# Tuning a nanobody against a bacterial Immunity protein 35 domain

The starting nanobody sat against an acidic stretch of its target, a bacterial Immunity protein 35 domain-containing protein. Every structure and effect on binding described here came from computation, with nothing measured by experiment. Residues are numbered sequentially along each chain, not by an antibody scheme.

Target: MSDCEKQLRDMCKQYAKEARAGDMRFYPLNYGDEEDHYEAYSIRYIIDGSGKYLGAKLMIAGGGPNVWVDTFEGEIQGFWGSDKCSFPIYDYEYIDDYWEEMYKCLS

Starting nanobody: DVQLQASGGGSVQAGGSLRLSCVASQNVSSFTRLGWYRQVPGSQRERVALIKYDVTAYAGSVEGRFTISRDNAKNSIYLQMNNLKPEDSAVYYCRASDSNGYWGQGTQVTVSS

Backbone model:
């Protein structure tokens, strides 16, 4: 396992730990007033063929390693070059519910 | 509060089948998400199957072999497991959630070579 791959896995593991603890909150794109939120640099919705919300992918780290929260799979997903990893969140519903409401507000 | 009772585990030989059941103390139709997870000692729980609304999703390692379903009249969630492999041996937990998530107590599945 390369140093980069190990660093990616450790980083994603830490994010998953924070998300499991209920500590992961996100600023909206138009930045909010809450100091304890992770900032989402990119927000992508996962929808079915009829436009129904299934989940969201939220980029919480970018530039070098990219780290995403995937609320459909319920996991943290990390990418760095050809290296990748994922870690389950388990109690991800608070993230998923928030972004479902944000999706509904787009209309 | 919601109670989930998992059952249907057991020992089977590789290639065999089992059907897991999970009975909820409240109406399962009120949950946005219904799922099955599994855990080998010393490892993290992994999700093997999900129903979210009417959409199902499976872990790649079980896709094509496992089928999640529900019966709203019986307040039950099922996992049909076919073509079982030794690496499927684990404690299987059901989960139901809306804004809150609830876990069953688990049921052991053991697959012998």
């Amino acid at each position: 396992m390369s140093d980069c791959e190990k660093q990616l896995r450790d980083m994603c593991k830490q994010y998953a730990k924070e998300a499991r603890a209920g500590d992961m909150r996100f600023y909206p794109l138009n930045y909010g007033d809450e100091e304890d939120h992770y900032e989402a640099y990119s927000i992508r919705y996962i929808i079915d063929g009829s436009g129904k919300y299934l989940g969201a992918k939220l980029m919480i780290a970018g530039g070098g390693p990219n780290v995403w929260v995937d609320t459909f799979e319920g996991e943290i997903q990390g990418f760095w070059g050809s290296d990748k990893c994922s870690f389950p969140i388990y109690d991800y519903e608070y993230i998923d519910d928030y972004w479902e409401e944000m999706y509904k507000c787009l209309s | 509060d919601v109670q989930l009772q998992a059952s249907g585990g057991g020992s089977v030989q590789a290639g065999g089948s089992l059907r897991l059941s999970c009975v909820a103390s409240q109406n399962v139709s009120s949950f946005t998400r219904l799922g099955w997870y599994r855990q080998v000692p010393g490892s993290q729980r992994e999700r093997v199957a999900l129903i979210k609304y009417d959409v199902t999703a499976y872990a790649g390692s079980v896709e094509g072999r496992f089928t999640i379903s529900r019966d709203n009249a019986k307040n039950s969630i099922y996992l049909q497991m076919n073509n079982l492999k030794p690496e499927d041996s684990a404690v299987y937990y059901c989960r139901a959630s809306d804004s809150n998530g609830y876990w069953g107590q688990g049921t052991q599945v053991t697959v012998s070579s």

The nanobody's Arg33, Lys52 and Arg95 formed salt bridges across the target's Asp91, Glu93, Asp96 and Asp97. In CDR2, Leu50, Val55 and Ala57 covered a hydrophobic patch made by target Leu54 and Phe72, while Tyr53 hydrogen-bonded to target Glu100. The framework joined in, with Gln44, Arg45 and Arg47 meeting target Arg20, Tyr90 and Glu73, respectively.

All substitutions below are in the nanobody, each step being made on the running best and compared with it.

## 1. Leu50 to Val

Changing Leu50 to Val in CDR2 sent computed binding sharply down. Leucine had rested against target Phe72, and the variant could not be placed reliably. The shorter, β-branched valine probably reached that ring poorly.

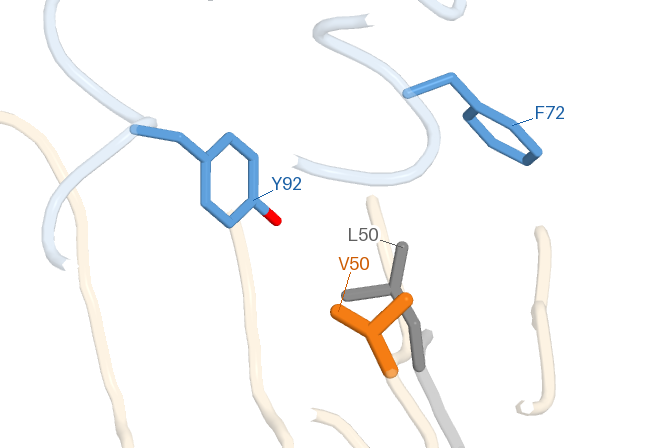
Leu50 to Val near target Phe72 and Tyr92, with the old side chain gray, the new one orange and target residues blue. Here and below, any dashes link polar atoms that lie close in one sampled model; the text counts only contacts that most of the models share.

## 2. Leu50 to Val, Arg95 to Ser

With Leu50 to Val joined by Arg95 to Ser in CDR3, computed binding fell steeply. No trustworthy complex emerged. Serine could not replace arginine's salt bridges to target Asp91 and Glu93, but valine alone had already been enough for such a fall.

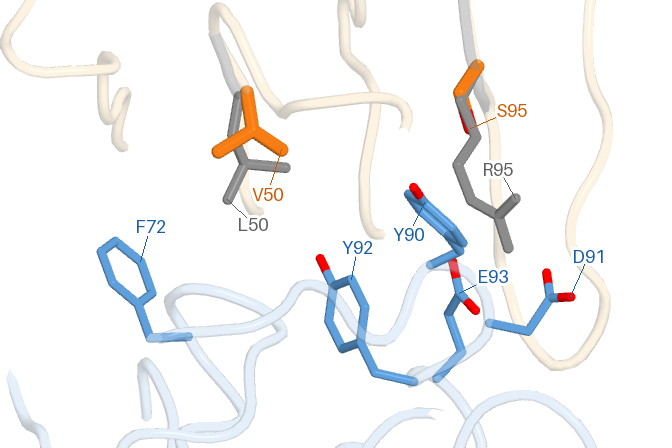
Leu50 to Val and Arg95 to Ser, overlaid on the earlier pose near target Phe72, Asp91 and Glu93.

## 3. Arg33 to Phe, Leu50 to Ser, Arg95 to Glu

Computed binding dropped heavily with Arg33 to Phe in CDR1, Leu50 to Ser and Arg95 to Glu. The pose became uncertain. Any of them could have contributed: Phe33 lacked the charge that had paired with target Asp96 and Asp97, Ser50 offered Phe72 little surface, and Glu95 brought an acid toward Asp91 and Glu93.

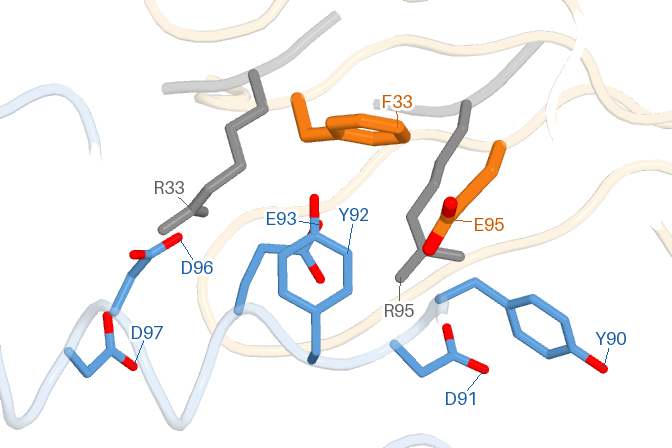
Arg33 to Phe and Arg95 to Glu beside target Asp91, Glu93, Asp96 and Asp97.

## 4. Leu50 to Phe, Ser99 to His, Gly101 to Arg

Leu50 to Phe, together with Ser99 to His and Gly101 to Arg in CDR3, raised computed binding, and all were carried forward. Phe50 kept the contact with target Phe72, now between aromatic rings. Arg101 lay against target Asp91 and Glu93, forming a salt bridge to Asp91 that glycine could not, while His99 only grazed Asp97. This step did not separate their contributions.

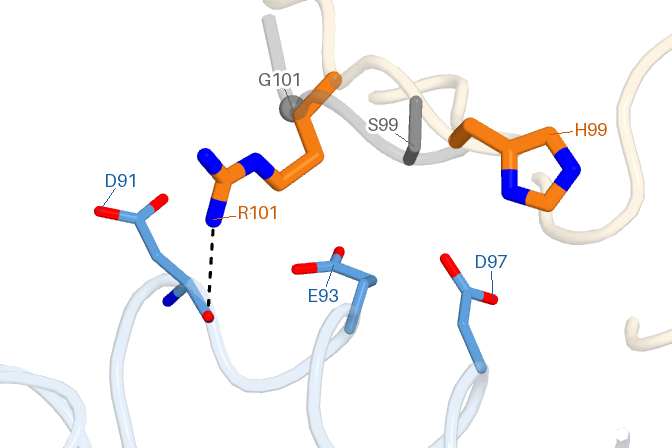
Gly101 to Arg and Ser99 to His near target Asp91, Glu93 and Asp97.

## 5. Ser97 to Gly

Ser97 to Gly, in CDR3, lowered computed binding. Serine's packing against target Glu93 disappeared, as did that of nanobody Arg101. The small side chain may have helped hold the loop against this glutamate.

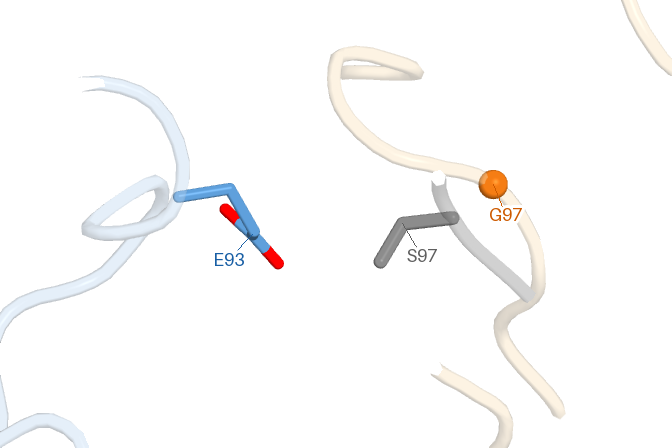
Ser97 to Gly next to target Glu93.

## 6. His99 to Leu

Computed binding went down with His99 to Leu. Histidine had only brushed target Asp97, and leucine made no lasting contact. So faint a contact explains little, though a polar group plausibly suits this acidic edge better.

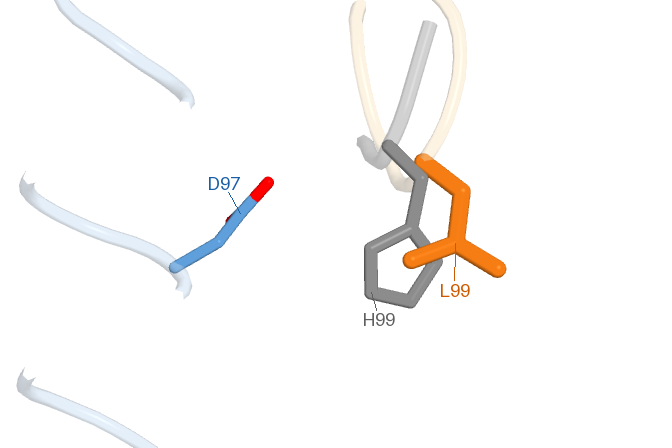
His99 to Leu near target Asp97.

## 7. Lys52 to Trp, Val55 to Ile, Ser97 to His

Lys52 to Trp and Val55 to Ile in CDR2, plus Ser97 to His, brought a large fall in computed binding. The nanobody had no dependable placement. Tryptophan could not reproduce lysine's salt bridge to target Asp96, and the added bulk may have crowded target Leu54 or Glu93.

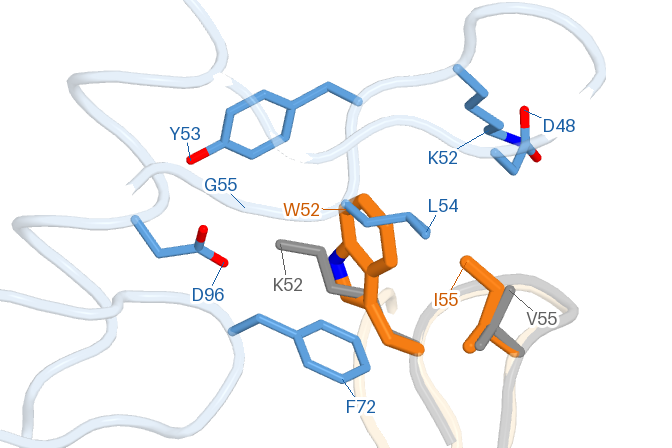
Lys52 to Trp and Val55 to Ile, overlaid on the earlier pose near target Leu54, Phe72 and Asp96.

## 8. Arg33 to His, Tyr53 to Asn

After Arg33 to His and Tyr53 to Asn, computed binding was far lower. No convincing pose remained. Histidine, shorter and mostly neutral, was probably a poor partner for target Asp96 and Asp97. Asparagine also lacked the reach with which tyrosine had contacted target Lys52 and Glu100.

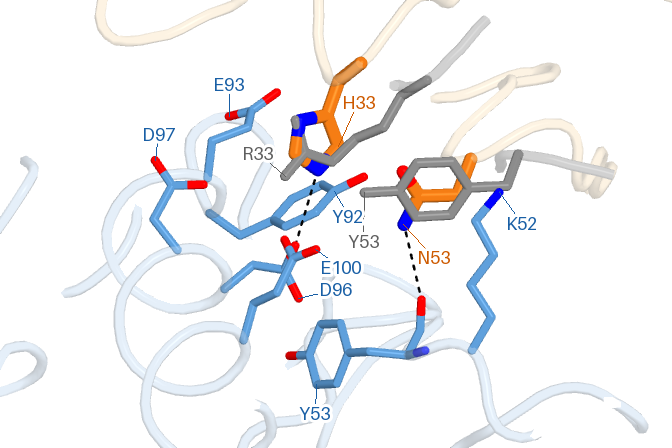
Arg33 to His and Tyr53 to Asn near target Lys52, Asp96, Asp97 and Glu100.

## 9. Val55 to Ala, Arg95 to Lys

Val55 to Ala with Arg95 to Lys left computed binding about level, and neither was kept. Ala55 still touched target Leu54 and also met Phe72. Lys95 gave up the salt bridge to target Asp91 but retained Glu93 and hydrogen-bonded to the Tyr90 backbone. Preserving each position's character seemed sufficient, although opposing effects could have cancelled.

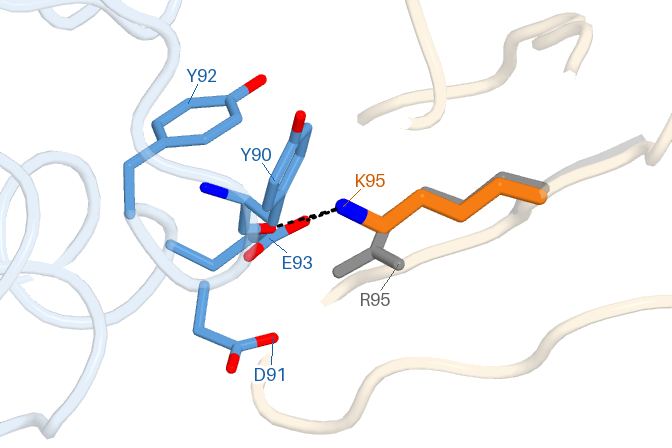
Arg95 to Lys beside target Tyr90, Asp91 and Glu93.

## 10. Lys52 to Arg

Computed binding went up with Lys52 to Arg, which joined the running best. Arginine preserved lysine's packing and backbone hydrogen bond with target Leu54, and its salt bridge to Asp96. It added packing against Phe72 and a salt bridge to Glu100, probably because its broad guanidinium group could span both acids.

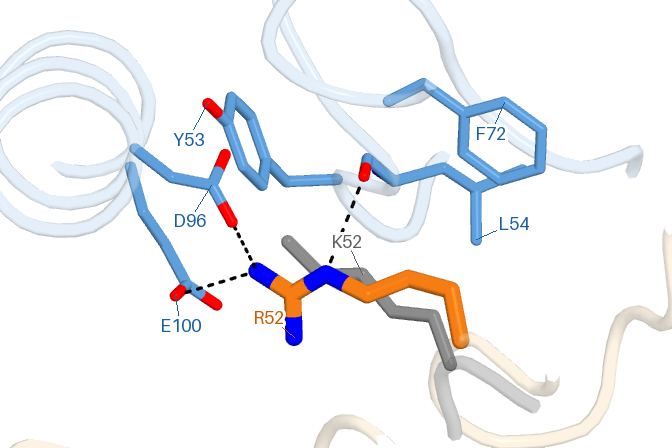
Lys52 to Arg among target Leu54, Phe72, Asp96 and Glu100.

## 11. Arg33 to Tyr, Phe50 to Asn, Ser97 to His

Combining Arg33 to Tyr, Phe50 to Asn and Ser97 to His drove computed binding far down. The complex could not be modelled with confidence. The variant lacked both the charge facing target Asp96 and Asp97 and the ring against Phe72, and carried a bulkier residue beside Glu93.

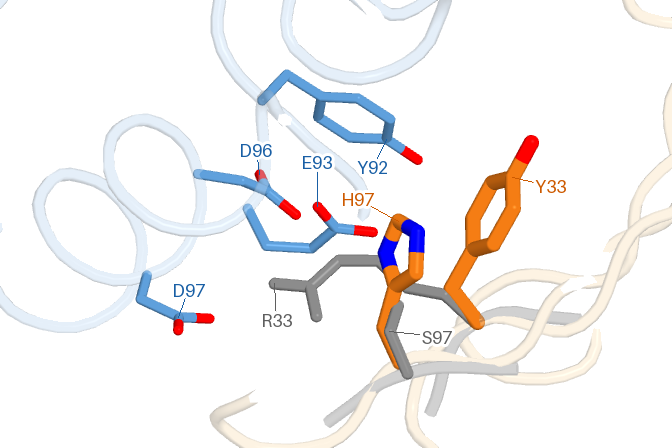
Arg33 to Tyr and Ser97 to His, overlaid on the earlier pose near target Glu93, Asp96 and Asp97.

## 12. Arg33 to Gln, Tyr53 to Asn, Ser97 to Thr

A steep decline in computed binding followed Arg33 to Gln, Tyr53 to Asn and Ser97 to Thr. The pose was again unreliable. All the replacements can hydrogen-bond, but polarity apparently could not stand in for the original charge and fit against target Glu93, Asp96, Asp97 and Glu100.

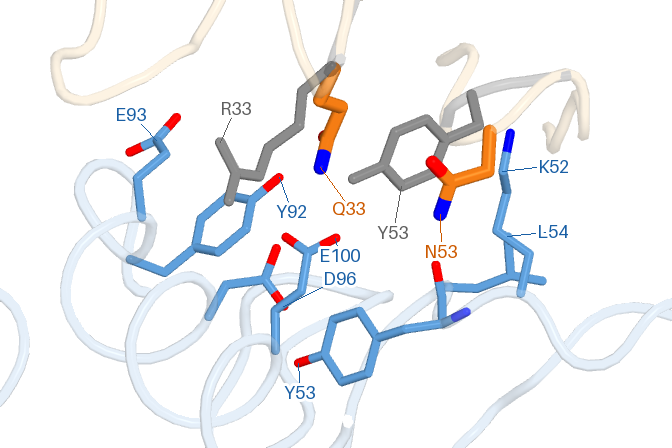
Arg33 to Gln and Tyr53 to Asn, overlaid on the earlier pose near target Lys52, Asp96 and Glu100.

## 13. Ser30 to Thr, Arg101 to Gly

Ser30 to Thr in CDR1 and Arg101 to Gly lifted computed binding, and both were retained. Neither residue at position 30 made steady contact, and glycine surrendered the salt bridge to target Asp91. Elsewhere, nanobody Gln44 regained a hydrogen bond to target Arg20, and Trp103 settled against target Tyr90. The framework may have seated better; in any case, Arg101 was dispensable.

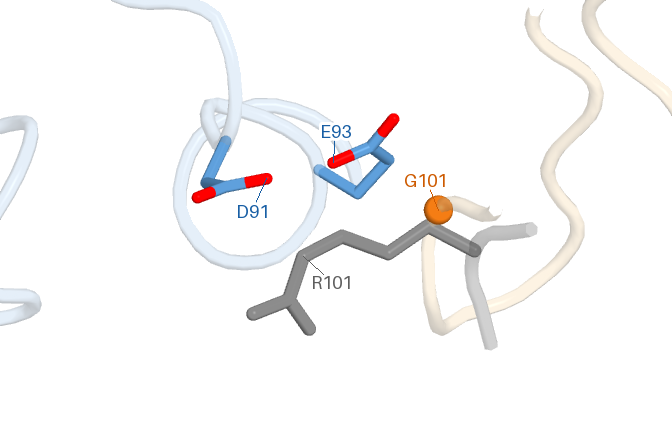
Arg101 to Gly near target Asp91 and Glu93.

## 14. Arg52 to Lys, Ser97 to Thr, His99 to Asp

Arg52 to Lys, Ser97 to Thr and His99 to Asp together cut computed binding sharply. Lys52 kept the salt bridges but lost hold of target Leu54 and Phe72. Thr97 lost serine's hydrogen bond to target Glu93, and Asp99 lost the one histidine had by then made to Asp97. Framework packing on target Pro88 and Tyr90 also lapsed, suggesting a wider loosening.

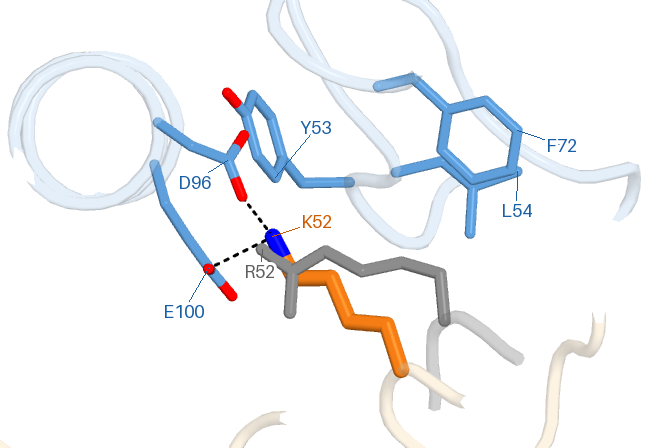
Arg52 to Lys near target Leu54, Phe72, Asp96 and Glu100.

## 15. Ser97 to Asp

On its own, Ser97 to Asp took computed binding a long way down. A hydroxyl that had hydrogen-bonded to target Glu93 became a negative charge pressed against it, making repulsion the likely cause. Nanobody Gln44 also lost its bond to target Arg20.

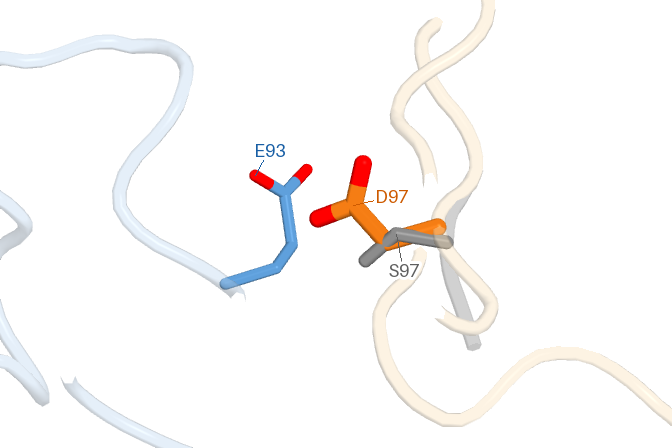
Ser97 to Asp beside target Glu93.

## 16. Arg95 to Ala, Asp98 to Asn

With Arg95 to Ala and Asp98 to Asn in CDR3, computed binding decreased. Alanine lost arginine's links to target Asp91, Glu93 and the Tyr90 backbone, though nanobody Trp103 gained a hydrogen bond to Asp91. Position 98 stayed marginal to the interface, so the missing arginine was the likelier cause.

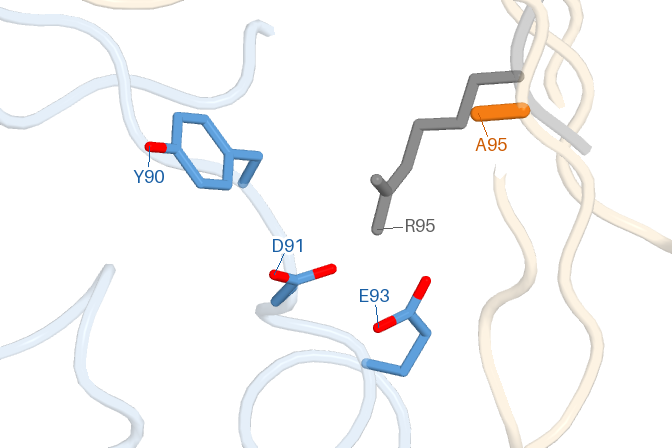
Arg95 to Ala near target Tyr90, Asp91 and Glu93.

## 17. Arg52 to Ser, Asp98 to Ala

Computed binding plunged with Arg52 to Ser and Asp98 to Ala. No credible pose was found. Serine was presumably too short to connect target Leu54 and Phe72 with Asp96 and Glu100. Asp98 had scarcely met the target, though it could have shaped the loop.

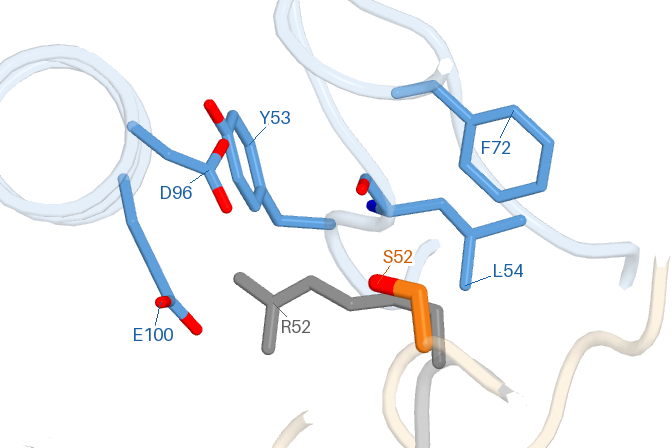
Arg52 to Ser, overlaid on the earlier pose near target Leu54, Phe72, Asp96 and Glu100.

## 18. Arg95 to Tyr

Arg95 to Tyr reduced computed binding. Tyrosine hydrogen-bonded to target Glu93, but the salt bridges and the bond to the Tyr90 backbone were gone. Alongside the lysine and alanine variants, this suggested that positive charge mattered here.

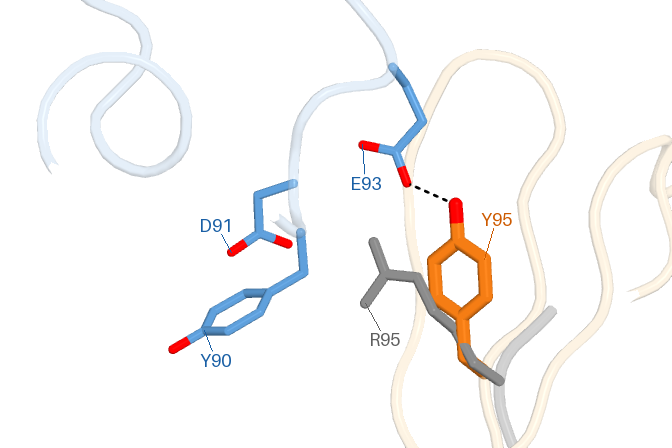
Arg95 to Tyr beside target Tyr90, Asp91 and Glu93.

## 19. Arg33 to Tyr

Arg33 to Tyr alone produced a large drop in computed binding. The nanobody no longer had a well-defined placement. Arginine had lain along target Tyr92 and Glu93 while pairing with Asp96 and Asp97, and a neutral ring apparently could not do both jobs.

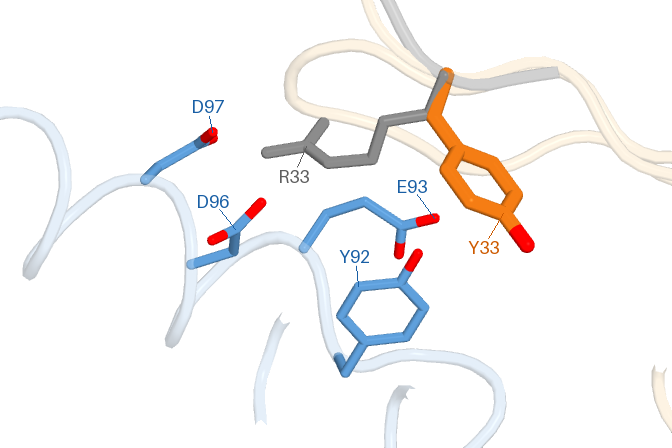
Arg33 to Tyr, overlaid on the earlier pose near target Tyr92, Glu93, Asp96 and Asp97.

## What this target wants

The best design came from step 13 and carried Ser30 to Thr, Leu50 to Phe, Lys52 to Arg and Ser99 to His. Its computed binding was far above that of the start, with a confidently modelled interface.

Final nanobody: DVQLQASGGGSVQAGGSLRLSCVASQNVSTFTRLGWYRQVPGSQRERVAFIRYDVTAYAGSVEGRFTISRDNAKNSIYLQMNNLKPEDSAVYYCRASDHNGYWGQGTQVTVSS

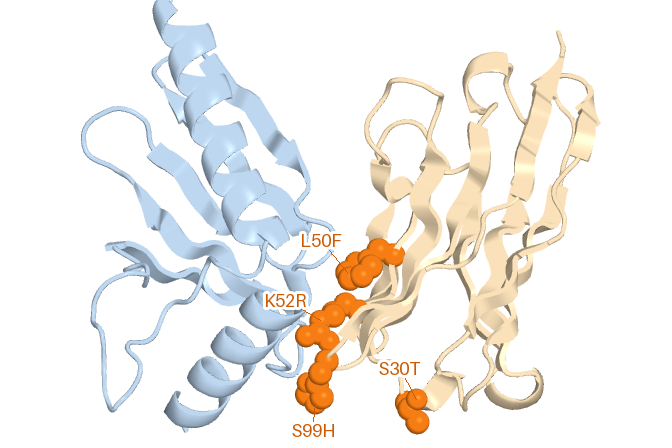
The final complex, with the target pale blue, the nanobody pale orange and side chains that differ from the start as orange spheres.

The predictions favor long, positively charged side chains facing the target's acidic stretch: Arg33 for Asp96 and Asp97, Arg52 for Asp96 and Glu100, and arginine or possibly lysine at 95 for Glu93. They also favor a large hydrophobic residue at nanobody position 50 against target Phe72, a small hydroxyl at 97 for Glu93, and histidine at 99 near Asp97.

Nanobody Tyr53 and the framework contacts from Gln44, Arg45, Arg47 and Trp103 complete the modelled interface, though none was tested alone. The predictions argue against neutralizing positions 33, 52 or 95, shrinking 50, or removing the side chain at 97 or making it acidic. Extra positive charge is not automatically useful either, since the design with the best predicted binding did without Arg101.